Biochemist: A tryptophan sits among the helical residues at this site on catalase from the Terrabacteria group, and we have a 68-residue minibinder against it.

The target is: MDFWGHLKTVNHHRALVRKYCFRLGLYWQGLTHDLSKYSPVEFWAGVKYFQGDHSPNDAQRKARGYSASWMHHKGRNRHHFEFWTDYGPEGIQGVEMPAKYVAEMFCDRLAASKVYRGADFDPGDPYKFFLRGRDKRLLLHPATSALLETILVKLRDEGEDAAFDYIRREVLKKKA

The starting binder is: QLSPEERAAYEKEAKMLEKKARDYGRKNGKSPARVDRLIRQAIELLGPLFLPGVANEAYETIVDILNN

Structural biologist: The structures and binding effects are all computed estimates that experiments would have to confirm.

Biochemist: The first trial is I65->V, at a binder isoleucine that touches target Y27 and W28. Would swapping the start for this variant improve our hit?

Structural biologist: No, it's a predicted setback, so the start remains the parent, our best design so far. No reliable pose emerges, though valine may be too short to fit against both rings.

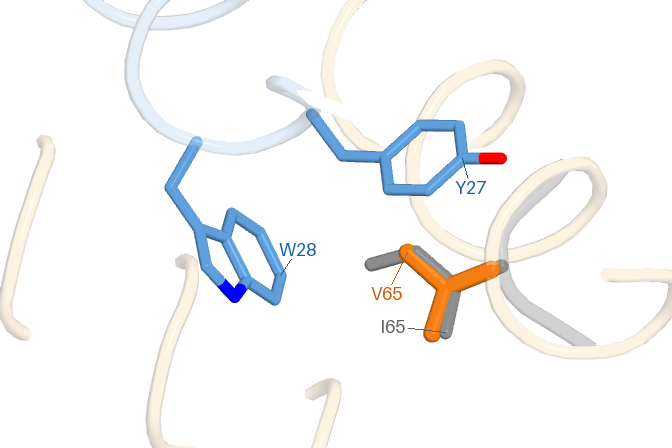
I65->V near target Y27 and W28, with the old side chain gray, the new one orange and target residues blue. Dashes in these pictures mark polar contacts in a single prediction; a bond that most other predictions lack is treated as absent in the text.

Biochemist: Binder Q41 rests against target W28. Would Q41->K count as affinity-maturing?

Structural biologist: Yes, predicted affinity improves, and this becomes the parent. Lysine still meets W28, and binder L38 now joins it. Its longer hydrocarbon stretch probably covers the ring better.

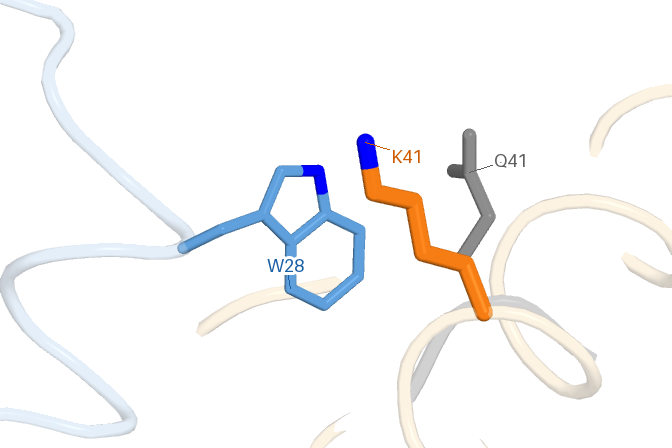
Q41->K beside target W28.

Biochemist: Binder D64 contacts target F22 and Y27. Which way does affinity move with D64->A?

Structural biologist: Sharply upward in the prediction, so the replacement is kept. Alanine touches the same rings, and the likely benefit is no longer having to strip water from a charged carboxylate beside them.

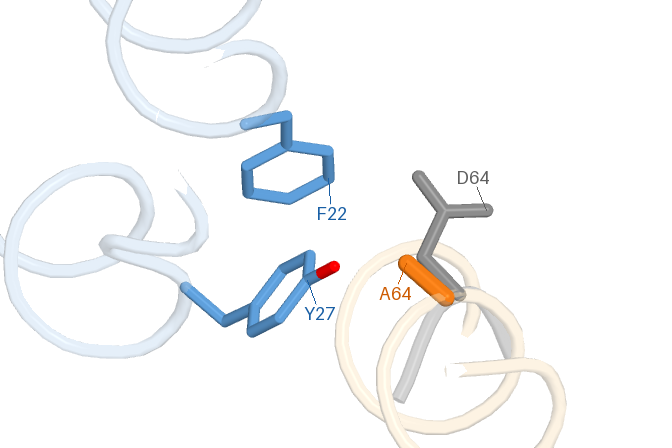
D64->A beside target F22 and Y27.

Biochemist: Binder L45 touches target W28 and T32, binder T61 meets target F22, Y27, W28 and L31, and binder I65 meets Y27 and W28. Would L45->A, T61->V and I65->V together improve our hit?

Structural biologist: No, a large setback is predicted, and the parent stays. Both valines keep their partners, but A45 only grazes T32, and binder L38 loses W28. Thinner packing around the tryptophan is a plausible cause, though only I65->V has been tried alone.

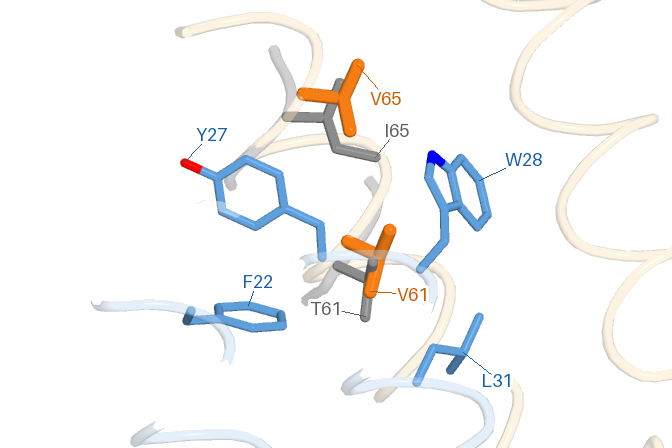
T61->V and I65->V with target F22, Y27, W28 and L31.

Biochemist: Binder G53 has no lasting target contact, while its neighbour V54 touches target L35. Would G53->I with V54->L mature affinity?

Structural biologist: Yes, as modelled, and both carry forward. Yet I53 finds no consistent partner, and L54 only brushes target R14 and L35. The contacts don't explain this gain.

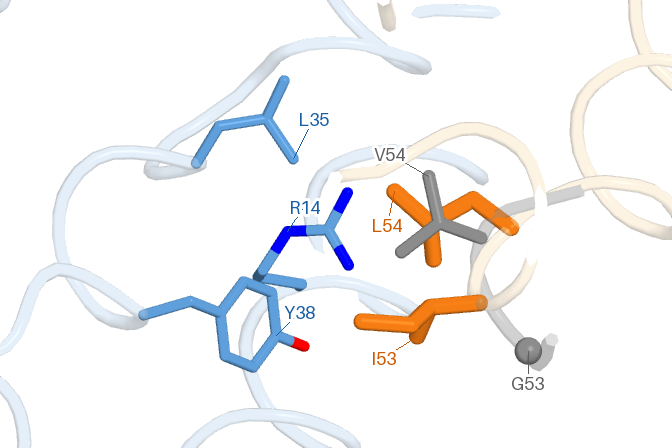
V54->L and G53->I with target R14, L35 and Y38.

Biochemist: Binder A42 lies against target W28, and binder I65 against Y27 and W28. Where does affinity go with A42->Y plus I65->M?

Structural biologist: Steeply downward, by prediction, so neither is kept. The binder can't be placed with confidence. Tyrosine may crowd the tryptophan, or flexible methionine may fit less well than isoleucine.

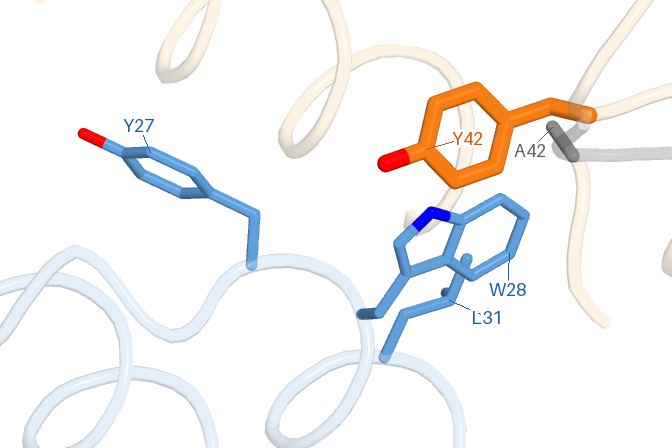
A42->Y with target Y27, W28 and L31.

Biochemist: Binder E57 touches target R18, binder A64 meets target F22 and Y27, and binder N68 rests on Y27 and hydrogen-bonds to it. Would E57->M, A64->P and N68->Q give us a better hit?

Structural biologist: No, the computed setback is large, and the parent stands. There is no trustworthy pose to read. Proline could disrupt the binder's third helix, and methionine gives up a charge suited to arginine, but their effects can't be separated.

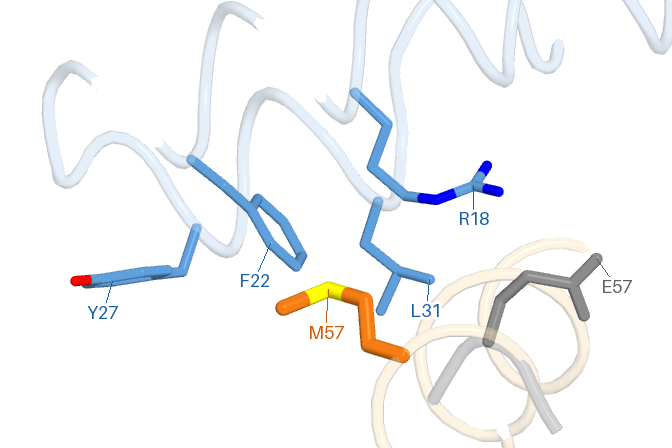
E57->M, with the variant laid onto the parent's pose, near target R18, F22, Y27 and L31.

Biochemist: Binder K41 contacts target W28, binder E44 has no steady partner, and binder L54 skims target R14 and L35. Is the combination of K41->R, E44->S and L54->V affinity-maturing?

Structural biologist: Yes, it's predicted to be, and it becomes the parent. R41 keeps W28, S44 still lacks a partner, V54 settles against L35, and binder I53 gains target Y38. Better seating of that nonpolar patch may help, but no single replacement can take the credit.

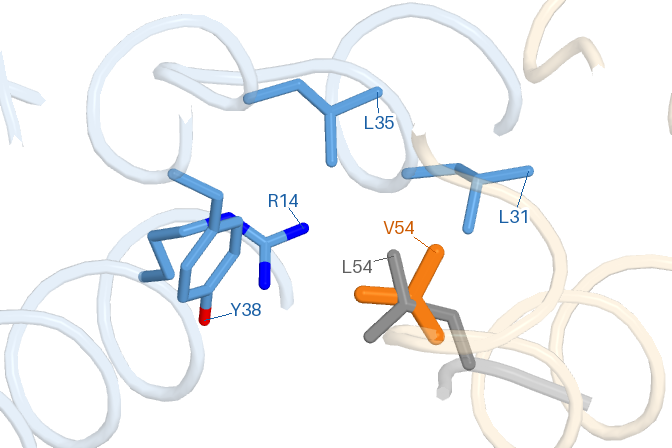
L54->V with target R14, L31, L35 and Y38.

Biochemist: Binder R41 and L46 touch target W28 and L31 respectively, while binder E57 forms salt bridges with target R14 and R18. Which direction does affinity take with R41->M, L46->Y and E57->Q?

Structural biologist: Far downward in the model, so we keep the parent. M41 retains W28, and Y46 reaches target L35 as well as L31. Q57 hydrogen-bonds to R14 and lies against R18, but the salt bridges are gone. That loss may be costly, as may the tyrosine's bulk.

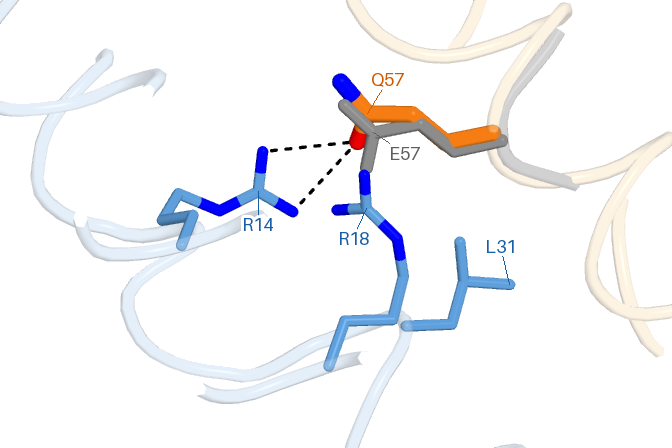
E57->Q with target R14, R18 and L31.

Biochemist: With binder R41 on target W28, and binder A64 on target F22 and Y27, would switching to R41->Y plus A64->M improve our hit?

Structural biologist: No, it's predicted to be a lateral change, and isn't adopted. Both new residues keep those partners, although binder L38 loses W28 and binder N68 loses its hydrogen bond to Y27. Position 64 seems able to accommodate a larger nonpolar side chain.

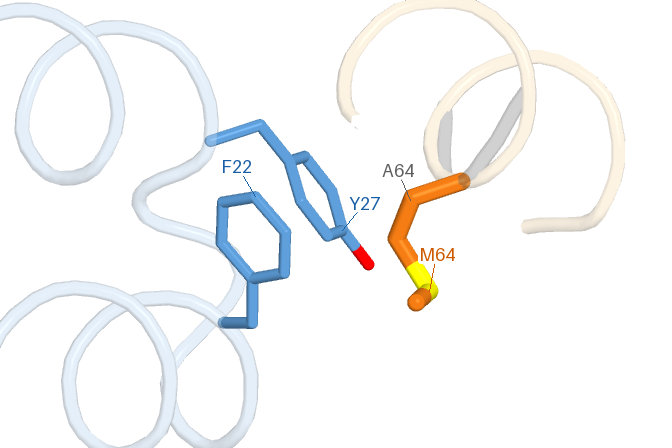
A64->M beside target F22 and Y27.

Biochemist: Binder L38 touches target W28, and binder A58 touches target L31. Would L38->F with A58->I mature affinity?

Structural biologist: No, it erodes predicted affinity, so the parent holds. Each keeps its partner, but binder F50 loses target Y38, and binder T61 loses W28. The added bulk may nudge the helices out of position.

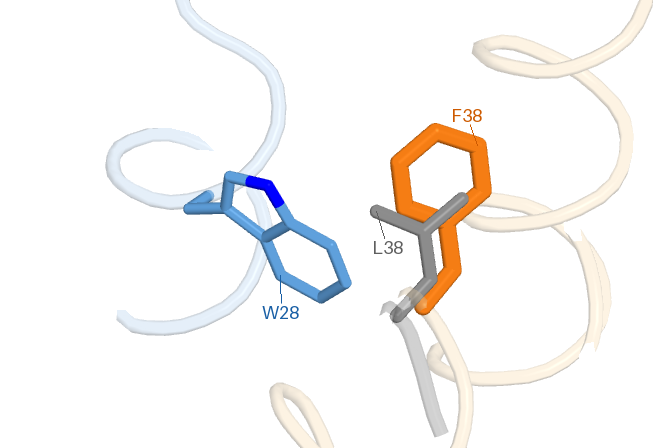
L38->F beside target W28.

Biochemist: Binder A42 meets target W28, binder I53 meets target Y38, and binder T61 sits among target F22, Y27, W28 and L31. How does affinity move with A42->L, I53->L and T61->Y?

Structural biologist: A long way downward, as computed, and none is retained. L53 keeps Y38, but L42 only grazes W28 and L31, and Y61 loses F22. Binder L38 and R41 leave W28, and binder L45 leaves target T32, although binder E60 gains a salt bridge to target R18. Larger residues at 42 or 61 probably wedge the surfaces apart.

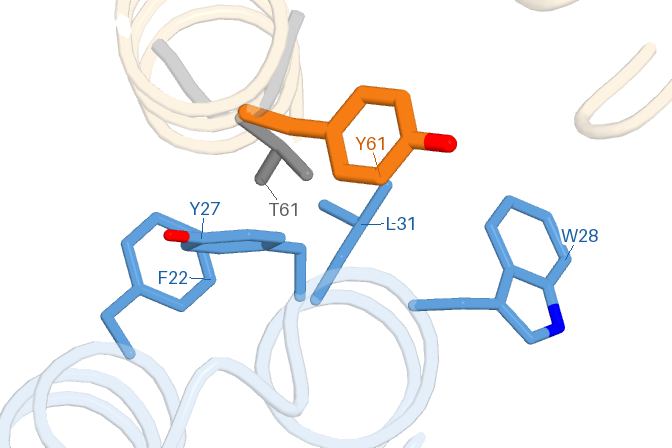
T61->Y with target F22, Y27, W28 and L31.

Biochemist: Would R41->F alone, at that binder contact with target W28, improve on the parent?

Structural biologist: No, predicted binding is about the same, so arginine stays. Phenylalanine meets W28, while binder L38 loses it. A positive charge therefore seems unnecessary at 41.

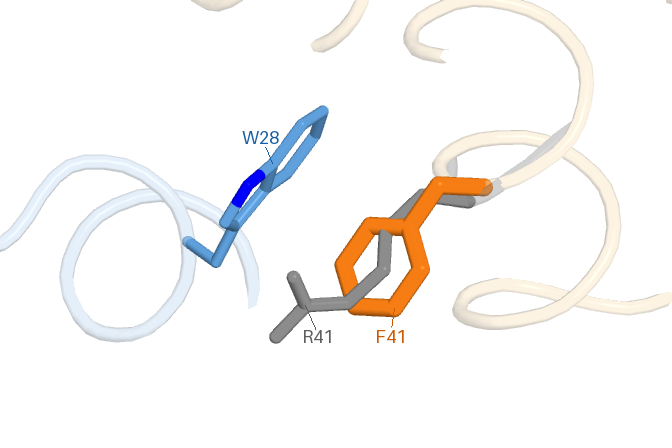
R41->F beside target W28.

Biochemist: Binder I53 leans on target Y38. Would I53->L be a maturing replacement?

Structural biologist: No, modelled affinity stays flat, and isoleucine remains. Leucine also touches Y38, suggesting that either branched hydrocarbon serves.

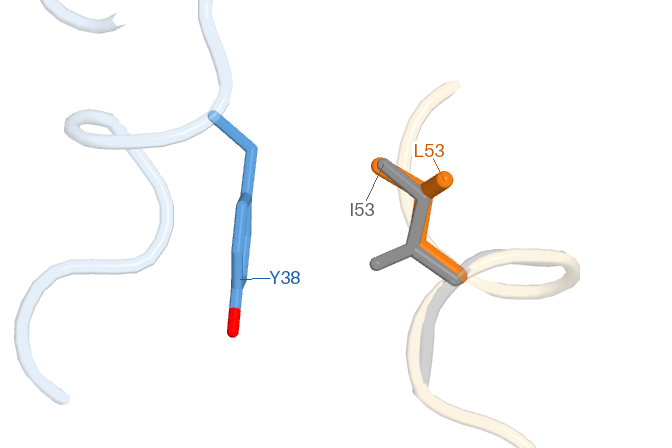
I53->L beside target Y38.

Biochemist: Binder L38 contacts target W28, binder E57 pairs with target R14 and R18, and binder E60 just reaches target F22. Which way does affinity go with L38->P, E57->K and E60->N?

Structural biologist: Downward in the prediction, leaving the parent in place. P38 still touches W28, K57 lies against R18 without either salt bridge, and N60 has no stable contact. Charge repulsion at 57 and proline's strain on the second helix could both contribute.

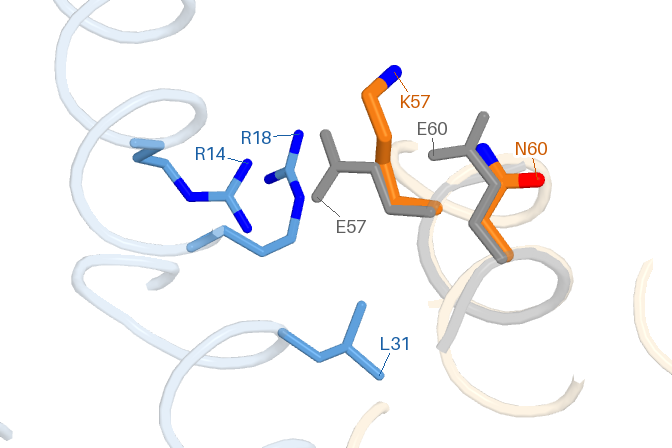
E57->K and E60->N with target R14, R18 and L31.

Biochemist: Which design comes out best overall?

Structural biologist: The one from the eighth trial, which carries Q41->R, E44->S, G53->I and D64->A relative to the start. It is predicted to bind far better, with a confidently modelled interface.

Its sequence is: QLSPEERAAYEKEAKMLEKKARDYGRKNGKSPARVDRLIRRAISLLGPLFLPIVANEAYETIVAILNN

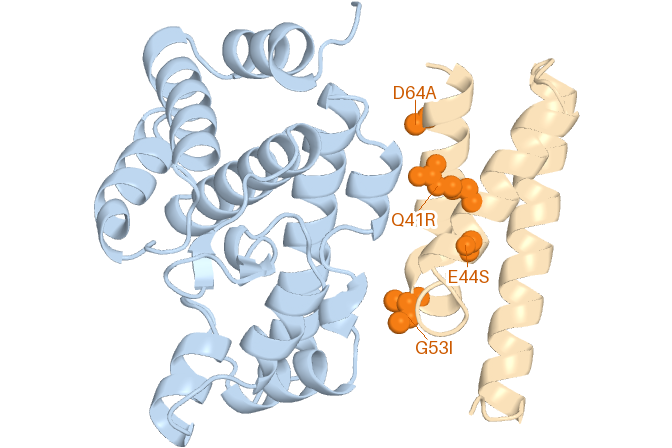
The final complex, with the target pale blue, the binder pale orange and side chains that differ from the start as orange spheres.

Biochemist: So what does this target want from a binder?

Structural biologist: The predictions favor a largely nonpolar face covering target F22, Y27, W28 and L31. The clearest preference is at binder 64, where alanine does far better than aspartate and methionine appears tolerated. Binder L38, A42, L45, T61 and I65 surround W28, with isoleucine preferred to valine at 65. Position 41 suits a long or aromatic side chain that can lie along that ring.

Nearby, binder L46 and A58 meet target L31, while binder F50, I53 and V54 cover target L35 and Y38, with leucine serving equally at 53. The polar contacts come from binder E57, paired with target R14 and R18, and binder N68, hydrogen-bonded to target Y27.

The remaining cautions rest on combined replacements and are less certain. The predictions favor keeping binder 42, 58 and 61 compact, leucine at 45 and a negative charge at 57, and avoiding proline within the contacting helices.